# Tuning a nanobody against a DUF3471 domain

The target is a DUF3471 domain-containing protein from Hymenobacter.

Target sequence: MAAAQQAAPKRPDYSPYLGRYRDAWFGDVTVYQQGTQLWWKAARSPRLVGQLLPYRGNTYVVRWKDRSFNTVDAFTAFALDAQGRAASLKMDTIVPYPTGTSYDFQDLDLQRVE

Starting nanobody (both chains are numbered sequentially): EVQLVESGGGLVQAGGSLRLSCAASGFTFSDLVYTWYRQAPGKEREWVAAIIVFGFLYYADSVKGRFTISRDNSKNTVYLQMNSLKPEDTAVYYCNVKDPDSNNTIRRYWGQGTQVTVSS

This is the structural model for those sequences.
């Protein structure tokens, strides 16, 4: 049991991160809130959806909902603008995929649209 | 300023067990992703196990059911319990931690490694 882990904030304010981000190759990613949870969803890959778990500061770990899909969970680091709103996000897998095709998010250039 | 020191490696016969430790210093411990990697001679470094926020655990298929990653926040230490060891587990084992910097770039910090040798 992880009883010794630091407790997460009770109700984090996710409003800076919500919205739609676009990469020229990958397409759109929507970051949205569902209840107390923050979520990440790719428009062009509907099975690629996951919960963003708090990590540190403006960095999250996306935990993919579909555990049978052969994709490694990834860091999602938001870059805030001067007004404290996320202008972009970058991603990198928490571990390399050990066999076959690596699903590598580090080349994505996801910029907030609008 | 960030330091990771692995220990607990050694020579063990096949079927045996070892417990590796990764002592961490220089940062806030409990929020970070810790990963064990290994590198056998002539092979690329491969990941073995990871522990992330809220204590979720990840294992490479080759070690599932045999290896257990854990952490003790009071000692700033991450462990890898390795049971039912096989000669193919022979490698240098590295602890790795991932920490975002002020630009939200994920910095990766590595220890020097600890040798595990499994004889048949």
């Amino acid at each position: 049991m992880a009883a010794a882990q630091q407790a997460a904030p009770k109700r984090p304010d996710y409003s800076p991160y919500l919205g739609r981000y676009r990469d020229a190759w990958f397409g759109d990613v929507t970051v949205y809130q569902q209840g107390t949870q923050l979520w990440w969803k790719a428009a062009r890959s509907p099975r690629l959806v996951g919960q963003l778990l708090p990590y540190r500061g403006n960095t999250y770990v996306v935990r993919w909902k579909d555990r049978s899909f052969n994709t490694v969970d990834a860091f999602t680091a938001f870059a805030l603008d001067a007004q404290g709103r996320a202008a972009s996000l970058k991603m990198d897998t928490i571990v390399p995929y050990p066999t076959g095709t690596s699903y590598d998010f580090q080349d994505l250039d996801l910029q907030r649209v609008e | 300023e960030v330091q990771l020191v692995e220990s607990g490696g050694g020579l063990v016969q096949a079927g045996g067990s070892l417990r590796l430790s990764c002592a961490a210093s220089g940062f806030t411990f409990s929020d970070l992703v810790y990963t064990w990697y290994r590198q056998a001679p002539g092979k690329e470094r491969e990941w073995v196990a990871a522990i992330i926020v809220f204590g979720f655990l990840y294992y490479a298929d080759s070690v599932k059911g045999r290896f257990t990653i854990s952490r003790d926040n009071s000692k700033n230490t991450v462990y890898l319990q390795m049971n039912s060891l096989k000669p193919e587990d022979t490698a240098v084992y590295y602890c790795n931690v991932k920490d975002p910097d002020s630009n939200n770039t994920i910095r990766r910090y590595w220890g020097q490694g600890t040798q595990v040798t499994v004889s048949s």

All structures and binding outcomes here are computed predictions, not measurements.

## The loops around target Y55

What does D31N+V33L+P100V do to the starting design? Binder D31 grazes target Y55 and R56. Binder V33 packs on target Y55 and F75, with a backbone hydrogen bond to Y55, and binder P100 rests on target Y55, R56 and T59.

Result: Predicted affinity increases, and this variant becomes the reference, the best design so far. Binder L33 packs on target F75 and I94, V100 keeps target Y55 and T59, and N31 stays peripheral. Leucine may fill the hydrophobic patch better, though the credit cannot be divided.

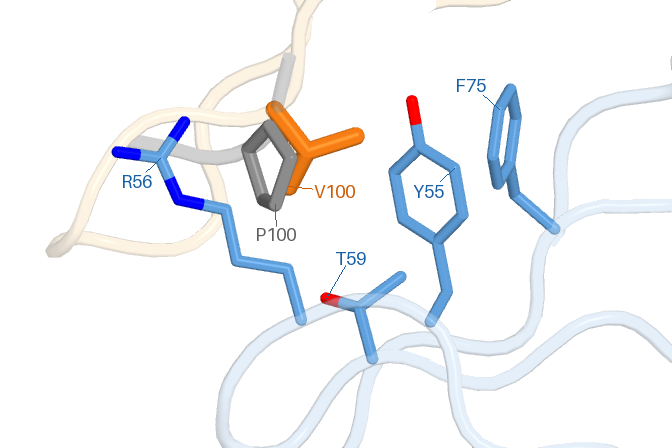
P100V beside target Y55, R56, T59 and F75, with the old side chain gray, the new one orange and target residues blue. The close-ups each come from a single predicted structure, whose polar contacts are dashed; the description keeps to bonds found in a majority of the models.

How does T28L+L32R+F54L+F56L compare? Binder T28 and L32 brush target R56 and Y55, respectively. In CDR2, binder F54 packs on target L53 and P54, and F56 on target L53 and R63.

Result: The calculation strongly disfavors it and finds no reliable pose. Placing arginine near target R56 or removing two aromatic rings could be responsible.

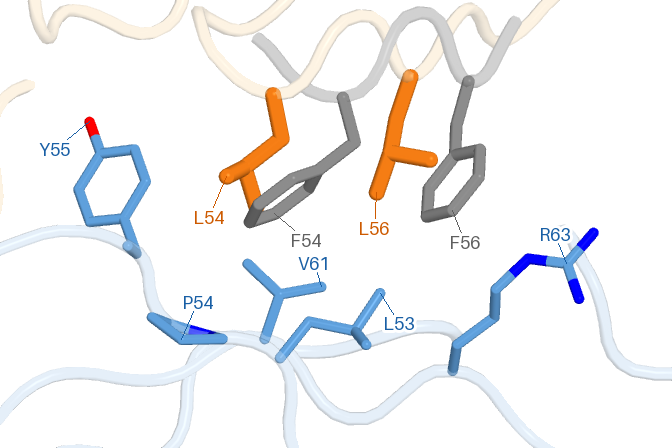
F54L and F56L with target L53, P54, Y55, V61 and R63.

## CDR3 near target F75 and D92

What follows from V53L+N104G+I106R? Binder V53 skims target Y55, binder N104 hydrogen-bonds to target T59 and the F78 backbone, and binder I106 packs on target F75.

Result: Predicted affinity falls. Binder R106 forms a salt bridge with target D92 but leaves F75, while binder G104 and L53 make only faint contact. The new ion pair may not repay the lost packing and hydrogen bonds.

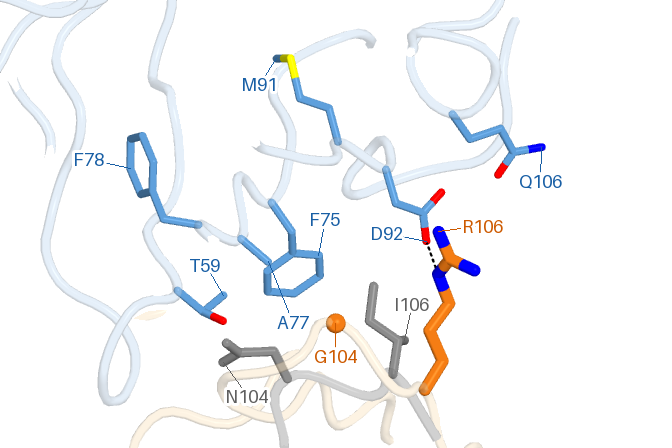
N104G and I106R with target T59, F75, A77, F78 and D92.

And I106R alone, replacing the isoleucine that lies against target F75?

Result: It underperforms in silico. The salt bridge to target D92 forms again, but binder N104 loses both hydrogen bonds and binder V100 leaves target Y55. Reaching for the charge seems to cost hydrophobic contact and unsettle the loop.

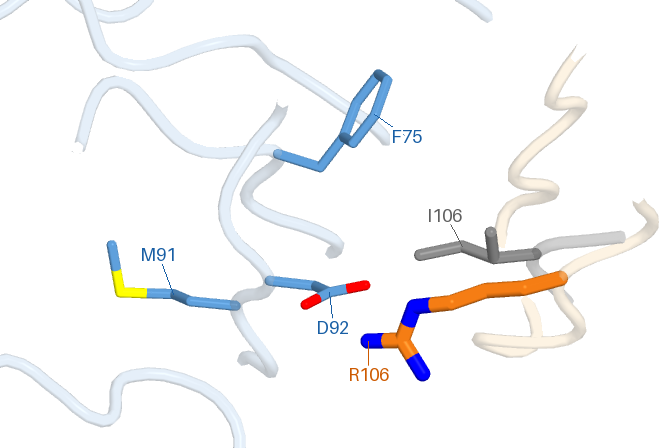
I106R with target F75, M91 and D92.

What about L33V+I106K? Both original binder side chains touch target F75, and L33 also reaches target I94.

Result: Predicted affinity decreases. Binder V33 keeps target F75 but loses I94, and binder K106 moves to target D92 without a salt bridge. Both substitutions thin the hydrophobic packing, so either could contribute.

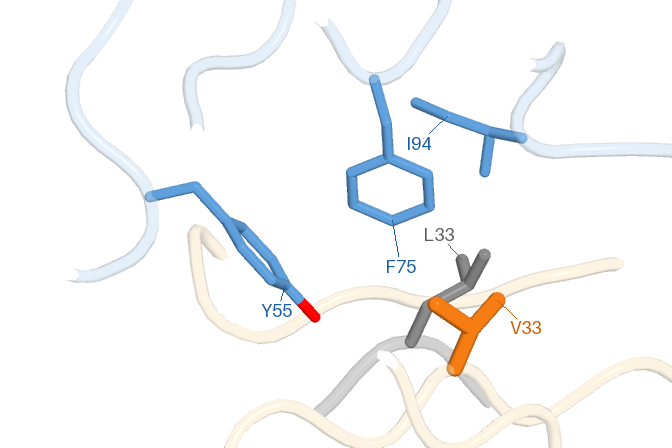
L33V with target Y55, F75 and I94.

## CDR1 and CDR2 along target L53 to R56

How does L33V+F54M+V100E fare? Binder L33 covers target F75 and I94, F54 covers target L53 and P54, and V100 covers target Y55 and T59.

Result: The variant is predicted to be deleterious. Binder M54 finds target L53, Y55 and V61, but V33 again misses target I94. Binder E100 trades its packing for a backbone hydrogen bond to target R56, with no salt bridge. Lost nonpolar contact at binder positions 33 and 100 is a plausible cause.

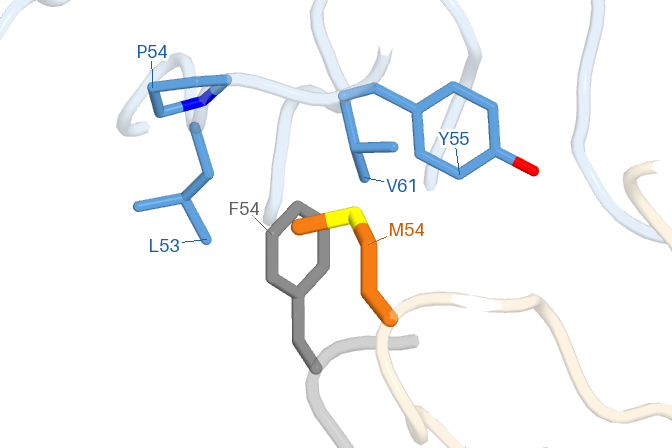
F54M with target L53, P54, Y55 and V61.

Where does F29G+F56Y+K98W lead? Binder F29 grazes target R56, F56 packs on target L53 and R63, and K98 lies against target F75.

Result: Predicted affinity falls sharply, with no dependable pose to inspect. Tryptophan might crowd the F75 patch, or glycine might loosen CDR1, since a phenylalanine at this position often supports that loop.

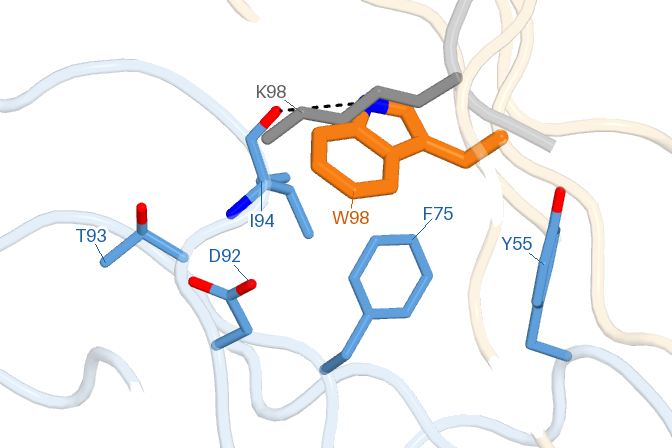
K98W with target Y55, F75, D92, T93 and I94.

What is the effect of N31Y+L33P+F56P+D101N? Binder N31 brushes target Y55, and D101 has no lasting target contact. Binder L33 sits on target F75 and I94, and F56 on target L53 and R63.

Result: It underperforms badly in silico, and the model cannot place it with confidence. Proline restricts the backbone and lacks an amide hydrogen, so two new prolines may distort the binding loops.

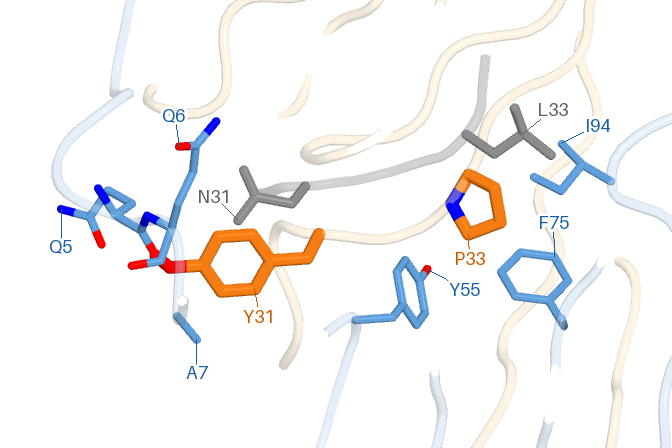
L33P and N31Y with target Q6, Y55, F75 and I94.

What if only CDR1 changes, with F29K+N31G+L33Y? Binder F29 and N31 lightly touch target R56 and Y55, respectively, while L33 packs on target F75 and I94.

Result: This combination is heavily disfavored by the calculation and has no trustworthy pose. Tyrosine may be too large for leucine's place, and lysine brings positive charge near target R56, but neither idea is tested alone.

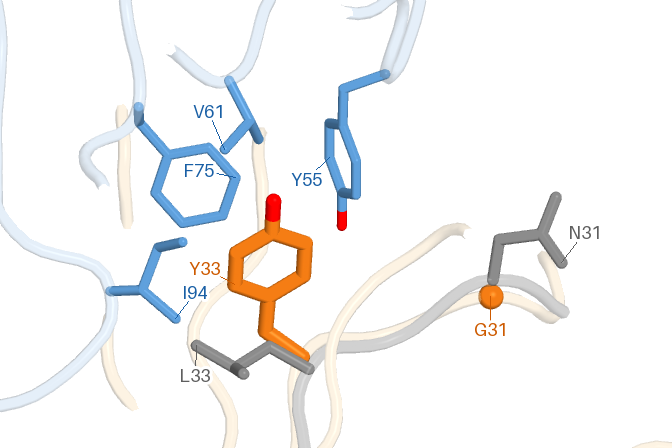
L33Y and N31G with target Y55, V61, F75 and I94.

How does F29D+N31W perform at those same light contacts with target R56 and Y55?

Result: Predicted affinity decreases. Binder D29 makes a salt bridge with target R56, while binder W31 packs on target Q6 and Y55 and forms a backbone hydrogen bond to Y55. These added contacts do not explain the decline; losing phenylalanine's support of the loop is one possibility.

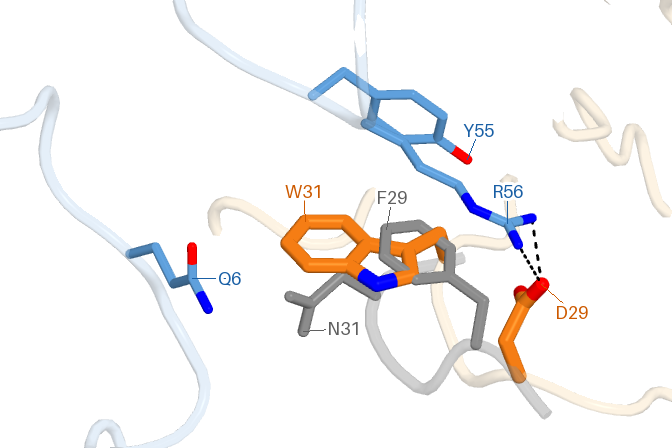
N31W and F29D with target Q6, Y55 and R56.

## CDR2 and the stretch facing target R56 to T59

What does V53L+N103Y bring? Binder V53 only skims target Y55, and binder N103 has no persistent partner on the target.

Result: Predicted affinity rises, making this the new reference. Binder L53 now packs on target L53, while binder F54 leaves target L53 and P54. Binder Y103 makes no stable contact. The longer leucine may take over this hydrophobic spot, although an indirect effect of the tyrosine remains possible. The earlier decline with V53L probably came from its companions, which included I106R.

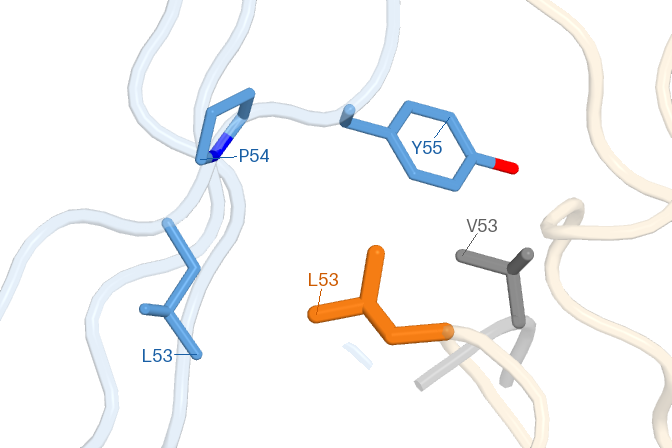
V53L with target L53, P54 and Y55.

How does F56L+N104G+T105N+R107K measure up? Binder F56 packs on target L53 and R63. Binder N104 touches target N58 and hydrogen-bonds to T59 and the F78 backbone. Binder T105 and R107 hold no regular target contact.

Result: It outperforms in silico and becomes the reference. Binder L56 keeps target R63, G104 bonds to target T59 through its backbone, N105 grazes target K90, and K107 stays free. In CDR1, binder F29 and N31 engage target Y55 as L32 and L33 give up contacts with it. Glycine may help CDR3 settle against target T59, but no single substitution can claim the gain.

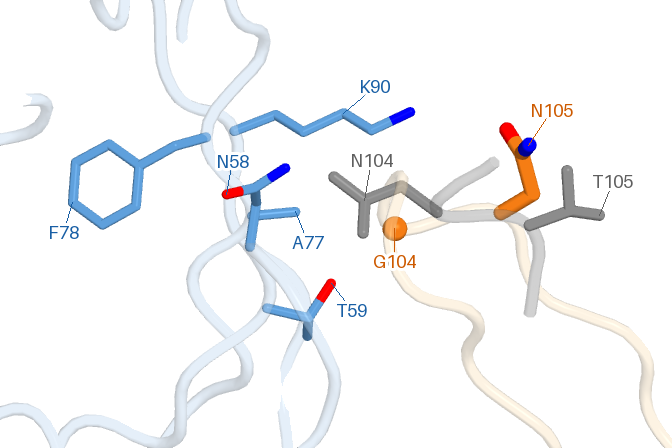
N104G and T105N with target N58, T59, A77, F78 and K90.

What comes of L32K+D101P+S102A? Binder L32 brushes target Y55, and binder D101 and S102 each make a backbone hydrogen bond to target T59.

Result: Predicted affinity decreases steeply. Both bonds to target T59 disappear, and binder K32 sits near the like-charged target R56. Proline probably reshapes the turn, and repulsion may add to the cost, as it may have with L32R.

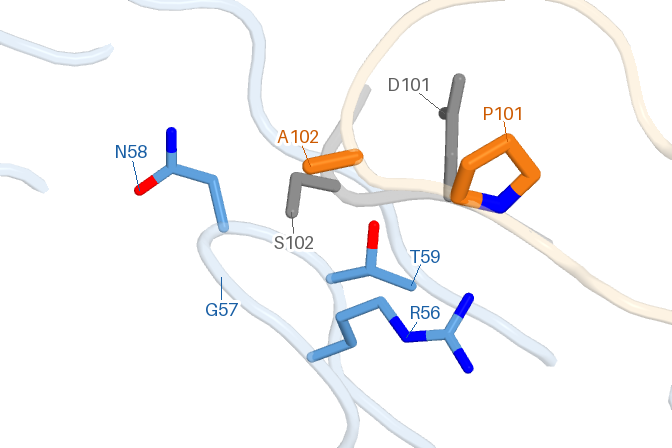
S102A and D101P with target R56, G57, N58 and T59.

How is N31G+Y58K+Y103R received? Binder N31 has a backbone hydrogen bond to target Y55. Binder Y58 hydrogen-bonds to target D73 and packs on D73, I94 and V95, while binder Y103 skims target T59, A77 and K90.

Result: The calculation disfavors it, and the pose shifts. Binder K58 retains only target V95, while G31 and R103 just graze target R56 and A79, respectively. Lysine apparently cannot replace a tyrosine that offers both a flat packing surface and a hydroxyl, though the other substitutions may matter too.

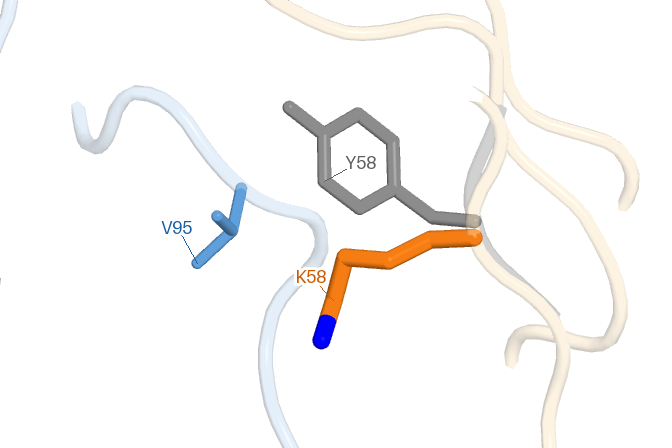
Y58K with target V95, the old binder laid onto the new pose.

What happens with F29D+D101G? Binder F29 now packs on target Y55 and R56, and binder D101 bonds to target T59 through its backbone.

Result: The pair is predicted to be deleterious. Binder G101 preserves the backbone bond, and D29 again forms a salt bridge with target R56, but does not pack on Y55. Both F29D variants decline, suggesting that the ring is worth more than the ion pair, although neither isolates it.

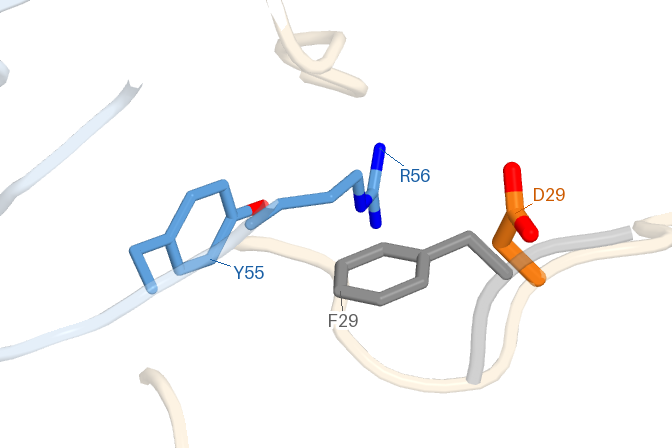
F29D with target Y55 and R56.

## The start of CDR3

What does K98A do by itself? Binder K98 currently forms a salt bridge with target D92 and a hydrogen bond to the target T93 backbone.

Result: The substitution is predicted to be beneficial and is carried into the reference. Binder A98 only brushes target Y55, but binder V100 gains packing on that tyrosine and binder L53 reaches target V61. Removing a long, charged side chain may let its neighbors sit closer and avoid the cost of stripping water from lysine.

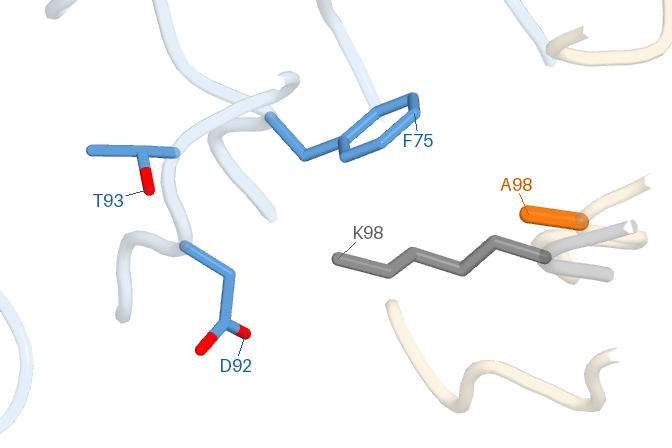
K98A with target F75, D92 and T93.

And V100F? Binder V100 packs on target Y55 and F75 and makes a backbone hydrogen bond to target R56.

Result: Predicted affinity falls by a large margin, and the pose moves. Binder F100 lies on target Y55, R56 and T59, losing F75 and the backbone bond. Binder F29 also leaves target Y55, and binder L53 leaves target V61. The ring seems too bulky for the space valine occupies.

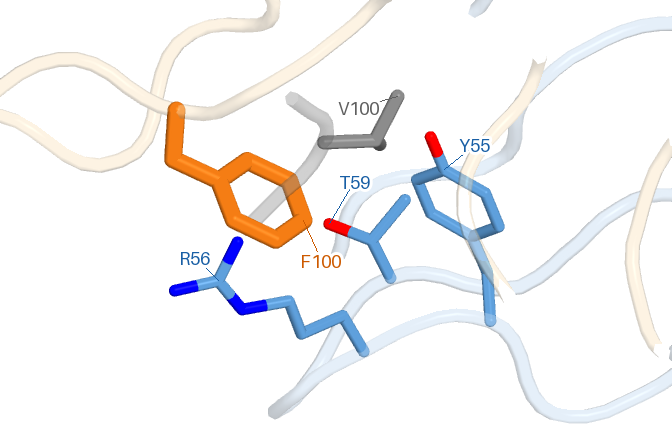
V100F with target Y55, R56 and T59, the old binder laid onto the new pose.

## What the target wants from a binder

The best design overall is the K98A variant, which accumulates D31N+V33L+V53L+F56L+K98A+V100 in place of proline, along with N103Y+N104G+T105N+R107K. It far outperforms the start in silico, and its interface is predicted with confidence.

Final sequence: EVQLVESGGGLVQAGGSLRLSCAASGFTFSNLLYTWYRQAPGKEREWVAAIILFGLLYYADSVKGRFTISRDNSKNTVYLQMNSLKPEDTAVYYCNVADVDSYGNIKRYWGQGTQVTVSS

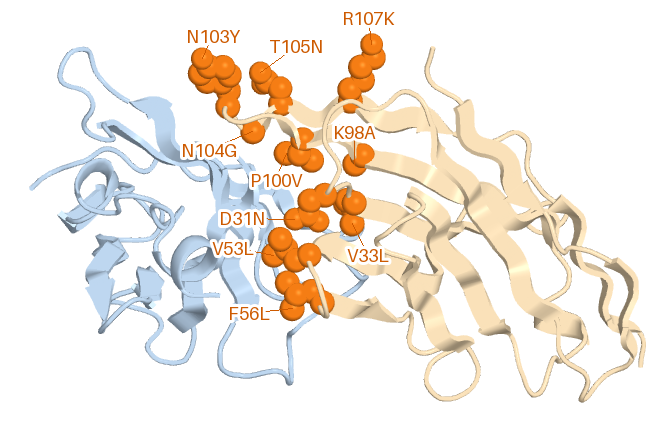
The whole final complex, with the target pale blue, the binder pale orange and side chains that differ from the start as orange spheres.

The predictions favor medium-sized aliphatic side chains over target Y55, F75 and I94, supplied by binder L33, I52 and V100, with a small alanine at binder position 98. Binder L53 extends this surface to target L53 and V61, and binder L56 rests on target R63.

Aromatic residues are favored around that center. Binder F29 covers target Y55 and R56, and binder Y58 packs on target I94 and V95 while hydrogen-bonding to D73. Framework Y37 and W47, never varied, meet target P96.

The modelled polar contacts rely largely on loop shape: the backbones of binder D101, S102 and G104 bond to target T59, that of N31 to target Y55, and that of V100 to target R56. Binder D99, also unvaried, makes a salt bridge with target R56.

The clearest predicted warnings, from single substitutions, are against phenylalanine at binder position 100 and against trading packing for a salt bridge to target D92, which disfavors both arginine at binder position 106 and lysine at 98. Combined variants more tentatively argue against replacing binder F29, L33 or Y58, placing positive charge near target R56, and adding proline at binder positions 33, 56 or 101.